Designing a minibinder against UPF0235 protein Dthio_PD3098

The target is Dthio_PD3098, a UPF0235 protein from Desulfonatronospira. Its binding site combines a helical surface, a strand and nearby loops. All structures and binding outcomes here are computational estimates, and none has been measured.

Target sequence: MQADELIMPLRGQGLIRYSDTCMQFLERLDPETWILRVVLKPGADRDEVLGIHAGRLKISVKAPPVDGKANKALCIFLSRSLGIRKKQVWIQRGLQSRNKDLIVSGVAGTVFNALKHVQ

Starting binder: PPLSPEERAVLRRKHRPHQRQLSRELIAALESGDRKAARSNLNYLLFRFDDSDDPDKENAPFGGDMEFLKDNFGRPDAVIRTLRRLIRRLQ

Folding the sequences together gives this model.
Amino acid sequence: MQADELIMPLRGQGLIRYSDTCMQFLERLDPETWILRVVLKPGADRDEVLGIHAGRLKISVKAPPVDGKANKALCIFLSRSLGIRKKQVWIQRGLQSRNKDLIVSGVAGTVFNALKHVQ
Amino acid sequence: PPLSPEERAVLRRKHRPHQRQLSRELIAALESGDRKAARSNLNYLLFRFDDSDDPDKENAPFGGDMEFLKDNFGRPDAVIRTLRRLIRRLQ
């Protein structure tokens, strides 16, 4: 009974869905490699997930948008939030844009459930 | 336990294309005179591929030039020459 009710993807009860139709900010490249689409808000009061904006996961970081500090803080925040090593997450595209495509490597999709509790 | 030398070599090869691409983007920012973009790109490149503790300096991502890149950012021609040398070695 419990397993029938609590399956991660597609349930829609505050969990981030992993299918392409429900989580436009997350795309699977292979079973353990993902594109995470983010819009970054630098210079904020806290590092946190703010929700979804225009199909991207909106994330704030305290670090200012200068000298690469916000980009570094984003990667560190995500590695901590997902419980993975820093080398498993990097910005693939968008170093000079608030819109960033990151690669998350070596993880199953269940790892992204952690992002529902950081708000 | 630490990765074997063979496992480290595989990972270095896997990530070389991204290192080359970020290095080319940094060169482009330096050549265009966009100093803010160049600083941001350099700092991310150094963060992404930090090799300060790699025992195999010759085959490490920066080949021992990490501190030179950090220390000489005010000299864009020297940084560009070093990055071009590194890109060739990362083939």

The 91-residue binder meets the target through two helices. From helix 1, His15 and His18 lie against the target's Trp90. From helix 2, Tyr44 and Phe47 cover a largely nonpolar target patch around Cys75, while Arg39, Ser40 and Asn43 meet the target's Asp67 loop. Every edit is to the binder. Each mutant is made from and compared with the working design, the best so far, which is initially the starting binder.

Problem 1. What do Asn41→Lys and Phe47→Tyr, both in helix 2, do to predicted binding?

Solution. Predicted binding is weaker, so neither edit is kept. Asn41 hydrogen-bonds to the target's Gln96, which the longer Lys only grazes. Tyr47 retains Phe's contacts with target Lys72, Cys75 and Ile76, but binder Tyr44 leaves Cys75 and Ala37 leaves Gln96. The lost hydrogen bond may contribute, though the edits cannot be separated.

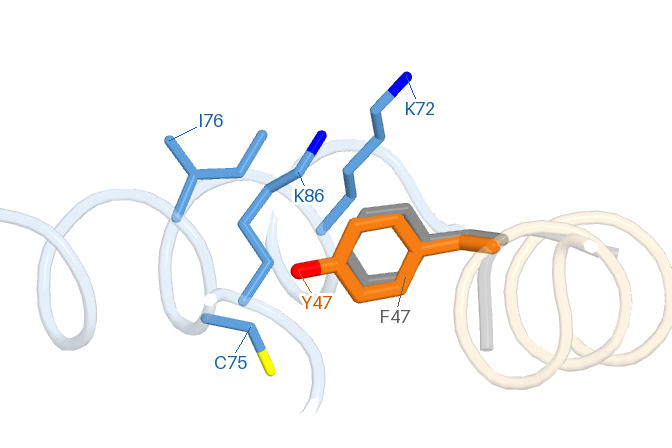
Phe47→Tyr beside target Lys72, Cys75, Ile76 and Lys86, with the old side chain gray, the new one orange and target residues blue. Throughout, dashed lines are the polar contacts of just the one model drawn; the description keeps to bonds found in a majority of the models.

Problem 2. How does a mutant with Ala37→His and Tyr44→Trp in helix 2 compare?

Solution. It ranks worse and is set aside. Trp still covers target Cys75, Ile91 and Leu95 and adds Asn71, but loses Tyr's hydrogen bond to the Ile91 backbone. His37 hardly reaches target Gln96, and the binder repositions, perhaps to accommodate the larger rings.

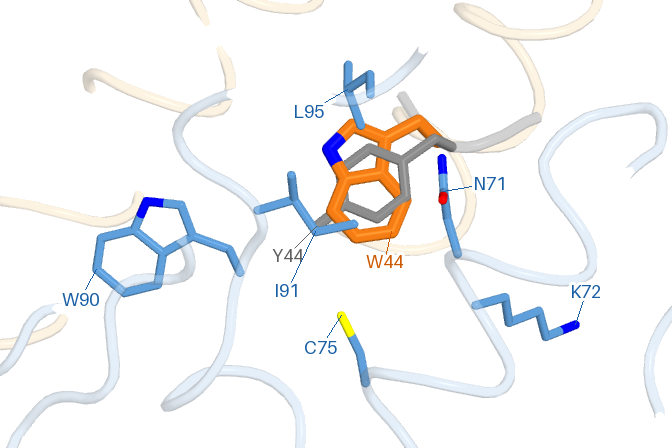
Tyr44→Trp with target Asn71, Cys75, Ile91 and Leu95.

Problem 3. What follows from combining Tyr44→Ile with Phe47→Tyr?

Solution. The pair is predicted to destabilize the complex greatly and is dropped. The mutant cannot be placed reliably on the target, so its contacts are unknown. Short, branched Ile has neither Tyr's reach across the patch nor its hydroxyl, a plausible cost.

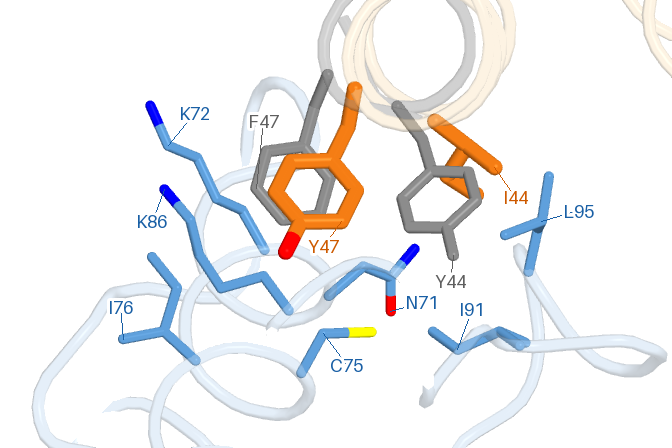
Tyr44→Ile and Phe47→Tyr, laid onto the earlier design's pose, near target Cys75, Ile76, Ile91 and Leu95.

Problem 4. What is the effect of Asn43→Gly and Tyr44→Gly, neighbors in helix 2?

Solution. The change is computed to be unfavorable and is not kept. Position 43 loses its hydrogen bond to the target's Asp67 backbone, and position 44 no longer holds any part of the target. The binder moves, and His15 leaves target Trp90. Glycine removes packing surface and tends to loosen helices, and either effect could matter.

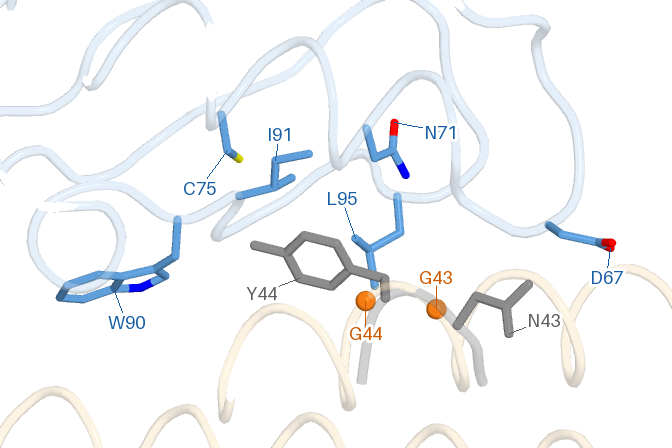
Asn43→Gly and Tyr44→Gly with target Asp67, Cys75, Ile91 and Leu95.

Problem 5. How does His15→Met in helix 1 fare alongside Tyr44→Ile?

Solution. Predicted binding is much weaker, and the working design stays. The edits replace the rings that meet target Trp90 and the Cys75 patch, and no dependable binding arrangement emerges. Both mutants with Ile44 share this result, which casts suspicion on Ile without clearing Met.

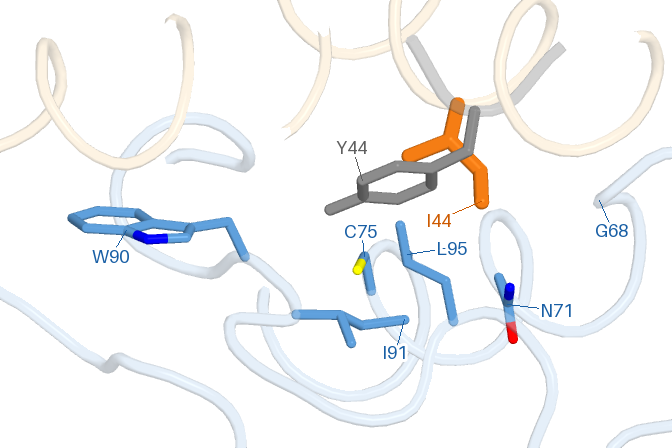
Tyr44→Ile near target Cys75, Trp90, Ile91 and Leu95.

Problem 6. What happens with His15→Ala in helix 1 and Arg39→Tyr in helix 2?

Solution. These edits are predicted to impair binding severely and are discarded. Ala loses His15's contact with target Trp90. Tyr39 still rests against target Asp67, but lacks Arg's positive charge beside that acidic residue. Either loss could be responsible.

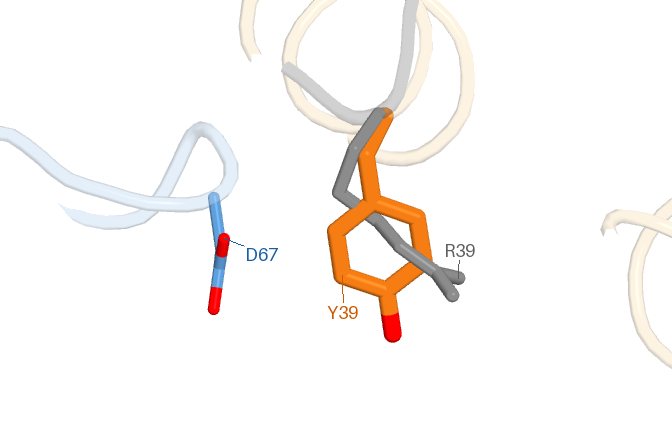
Arg39→Tyr beside target Asp67, with the old binder laid onto the new pose.

Problem 7. How do Ser40→Thr and Phe47→Pro in helix 2 affect the complex?

Solution. The mutant ranks far worse and is dropped. Its position on the target is too uncertain to give contacts. Proline removes the ring lying on target Lys72, Cys75 and Ile76 and may distort the helix. Thr keeps a hydroxyl but could crowd the target's Gly68, whose backbone Ser40 hydrogen-bonds.

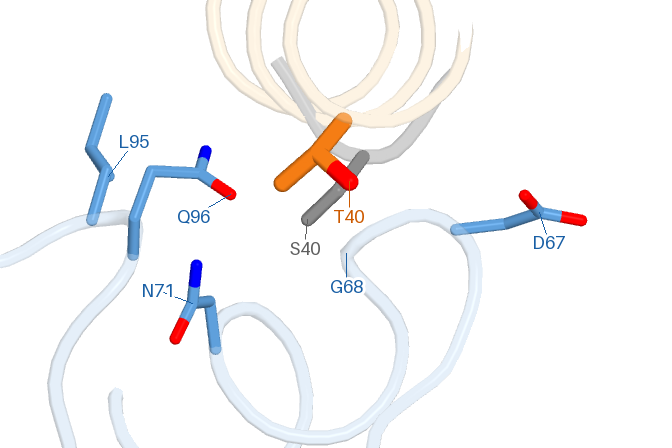
Ser40→Thr near target Asp67, Gly68 and Asn71.

Problem 8. What is expected when Tyr44→Leu accompanies Phe47→Tyr?

Solution. Predicted binding is weaker, so the pair is not kept. Leu44 retains only target Leu95. With the binder reseated, Tyr47 hydrogen-bonds to the backbone of target Lys86 and Val89, but His18 loses its bond to target Ile91. The setback is smaller than with Ile44 and the same Tyr47, perhaps because Leu suits a helix better.

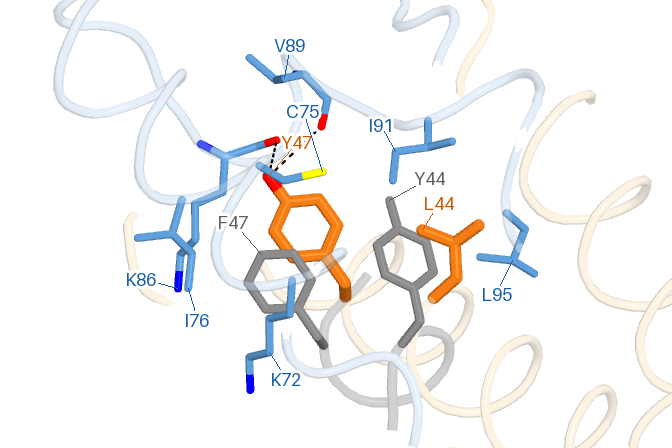
Tyr44→Leu and Phe47→Tyr with target Cys75, Lys86, Val89 and Leu95.

Problem 9. What do His18→Leu in helix 1 and Arg75→Asn in a binder loop do?

Solution. They are computed to be highly unfavorable and are set aside. No trustworthy placement is found. His18 lies against target Trp90 and Gln92 and hydrogen-bonds to the Ile91 backbone, which Leu's side chain cannot do. Binder Arg75 has no lasting hold on the target, making His18 the likelier cause, though an effect on the fold is possible.

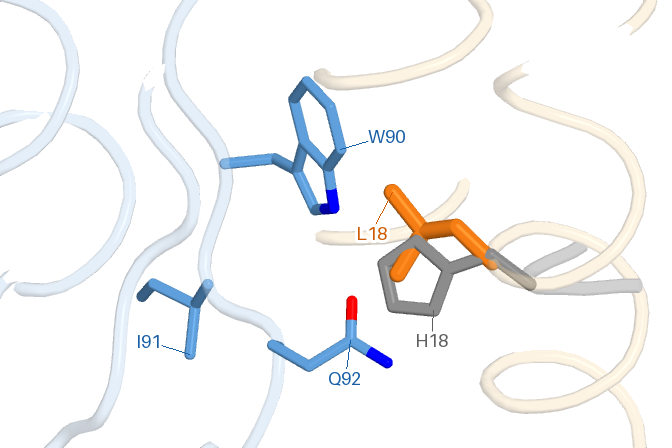
His18→Leu beside target Trp90, Ile91 and Gln92.

Problem 10. How does the binder respond to Ala37→Leu and Tyr44→Leu?

Solution. The edits are predicted to destabilize the complex, and the working design is unchanged. Leu44 touches target Asn71 and Leu95 but gives up Cys75 and Ile91. Leu37 keeps contact with target Gln96, yet the binder slides and Asn41 loses its hydrogen bond there. Nonpolar character alone seems insufficient at position 44.

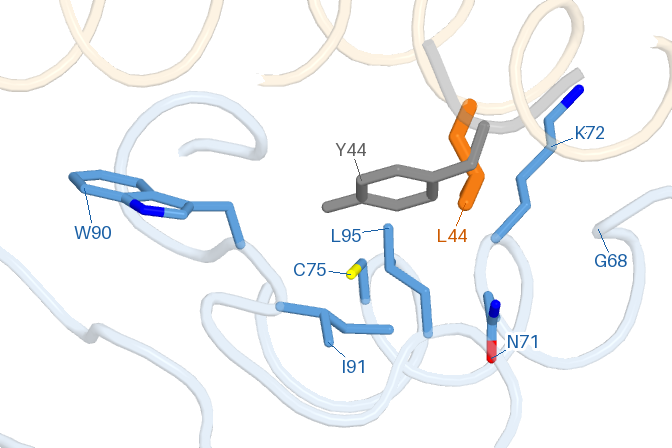
Tyr44→Leu with target Asn71, Cys75, Ile91 and Leu95.

Problem 11. What comes of Glu25→Gln in helix 1 with Ser40→Asp in helix 2?

Solution. This mutant ranks far worse and is discarded. Position 25 only brushes target Leu95, before and after. Asp40 hydrogen-bonds to the backbone of target Asp67 and Gly68, but brings its negative charge close to Asp67's. That repulsion, along with the loss of Asn41's bond to target Gln96, may outweigh the added bonding.

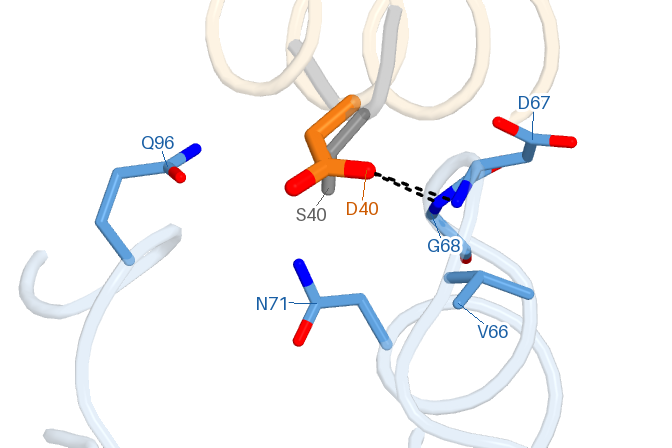
Ser40→Asp near target Asp67, Gly68 and Gln96.

Problem 12. How do Ser40→Met and Asn41→Tyr perform together?

Solution. Predicted binding is much weaker, and neither is kept. Both new side chains lie against target Leu95 and Gln96, and Tyr41 preserves the hydrogen bond to Gln96. However, Met40 abandons the target's Asp67 and Gly68. Extra packing apparently does not replace Ser's small, polar fit against that loop.

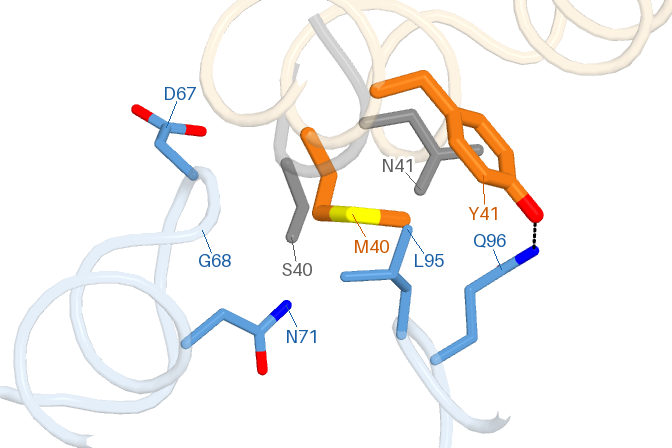
Ser40→Met and Asn41→Tyr with target Asp67, Gly68, Leu95 and Gln96.

Problem 13. What is the result of His15→Asn in helix 1 and Ala37→Val in helix 2?

Solution. The pair is predicted to improve binding greatly, and this mutant becomes the working design. Asn15 only skims target Lys87 and Trp90, while Val37 keeps Ala's contact with target Gln96. His18 leaves target Gln92, but Leu11 now meets target Lys87 and Gln88, and Lys14 forms a salt bridge with target Asp30. Helix 1 may be seating better, though neither edit can be credited alone.

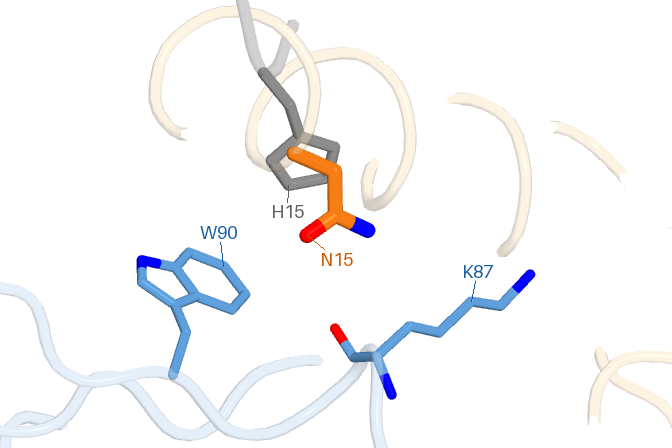
His15→Asn beside target Lys87 and Trp90.

Problem 14. What do Lys14→Arg in helix 1 and Asp50→Asn in a loop do?

Solution. They are predicted to impair binding and are dropped. Arg14 preserves Lys's salt bridge to target Asp30, hydrogen bond to Thr33 and contact with Trp90. Neutral Asn50 loses the salt bridge that Asp50 makes with target Lys86 in the working design, which is the likelier cost.

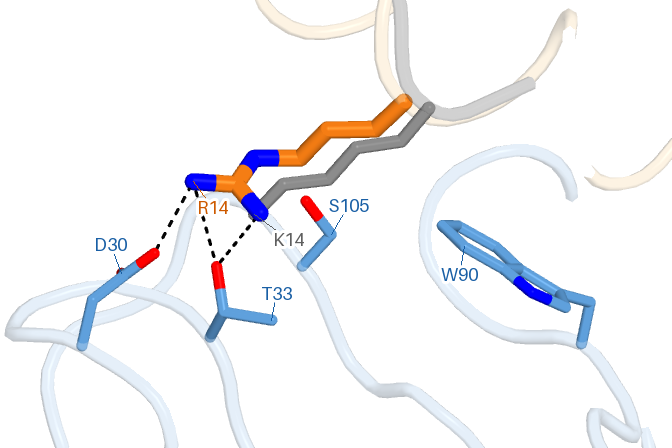
Lys14→Arg with target Asp30, Thr33 and Trp90.

Problem 15. How does Gln21→Gly in helix 1 fare with Pro55→His in a loop?

Solution. Predicted binding is essentially unchanged, so the working design stays. Gly21 gives up a faint contact with target Gln92, and His55 touches target Arg85 more lightly than Pro does. Both contacts appear peripheral.

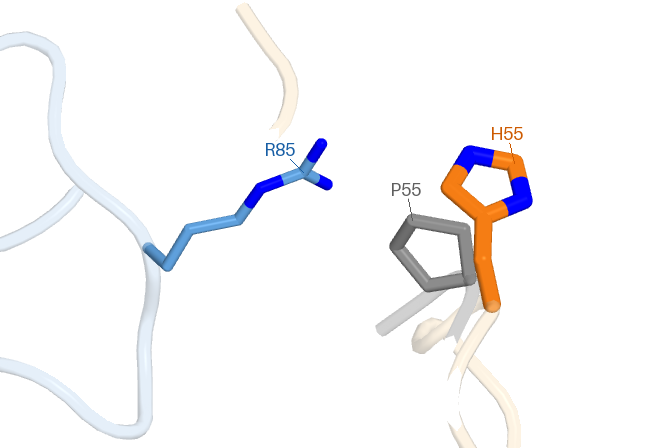
Pro55→His beside target Arg85.

Problem 16. What follows from Pro2→Val near the binder's N-terminus and Leu22→Ile in helix 1?

Solution. The combination is computed to be strongly unfavorable and is not kept. Val2 loses a slight contact with target Arg85, while Ile22 sits more closely against target Leu95 than Leu does. Lys14 loses its packing against target Trp90, as does Asp54 against target Lys87. These modest changes do not readily explain so large a drop.

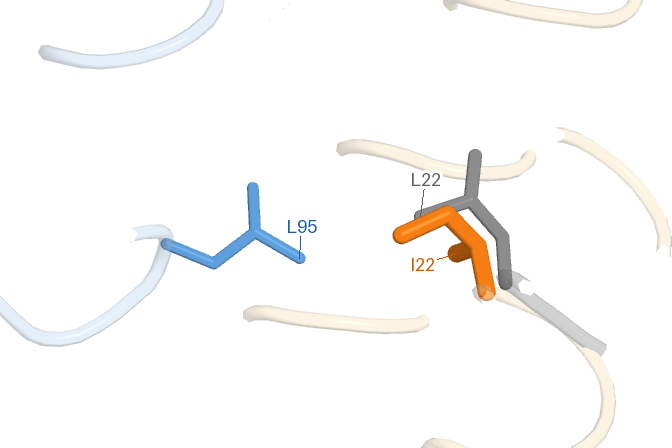
Leu22→Ile beside target Leu95.

Problem 17. What is the effect of Glu7→Gln in helix 1 and Asp56→Phe in a loop?

Solution. The edits are predicted to stabilize the complex, and both are carried forward. Gln7 removes a negative charge near target Glu32, plausibly relieving repulsion. Asp56 only grazes target Arg85 and Lys87, and neither new residue has a lasting target contact. Binder Asp53 gains a backbone hydrogen bond to target Arg85, while Arg48 loses bonds to the backbone of target Lys86 and Val89. Each edit's share is unresolved.

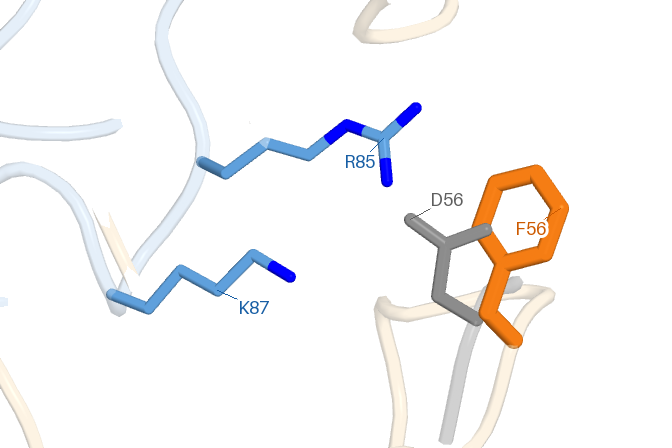
Asp56→Phe near target Arg85 and Lys87.

This mutant is the best design overall. It carries Glu7→Gln, His15→Asn, Ala37→Val and Asp56→Phe, ranks far better than the starting binder and has a confidently predicted interface.

Final binder: PPLSPEQRAVLRRKNRPHQRQLSRELIAALESGDRKVARSNLNYLLFRFDDSDDPFKENAPFGGDMEFLKDNFGRPDAVIRTLRRLIRRLQ

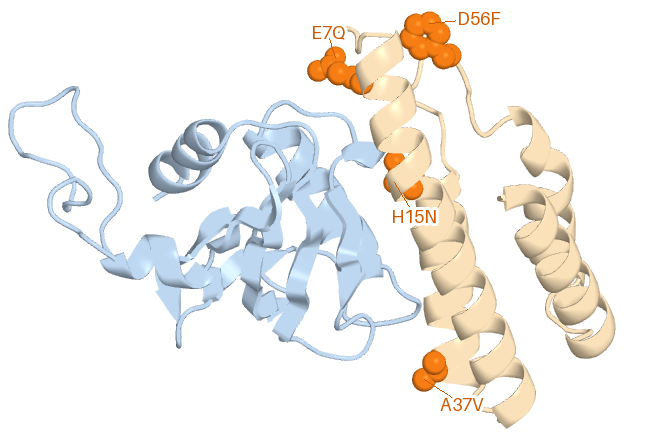
The whole final complex, with the target pale blue, the binder pale orange and side chains that differ from the start as orange spheres.

The predictions favor an aromatic center edged by polar contacts, although the paired edits make each position's role an inference. Binder Tyr44 spans target Asn71, Cys75, Ile91 and Leu95 and hydrogen-bonds to the Ile91 backbone, with Phe47 covering the adjoining helical surface. Every mutant replacing either ranks worse. His18 likewise combines a ring against target Trp90 with a hydrogen bond to Ile91.

At the target's Asp67 loop, the predictions favor small, neutral Ser40, flanked by Arg39 and Asn43. Target Gln96 is served by Asn41 and a compact nonpolar Val37. Val37 comes paired with Asn15, which in the final model hydrogen-bonds to the target's Lys87 backbone, with Leu11 packed nearby. Around the rim, complementary charges are favored: binder Lys14 meets target Asp30, while binder Asp50 and Asp54 meet target Lys86 and Lys87.

The predictions argue against acidic side chains near target Asp67 or Glu32, bulk at binder position 40, and glycine or proline in the contacting stretch of helix 2. They also caution against trading hydrogen bonds to the target's backbone for nonpolar contact alone.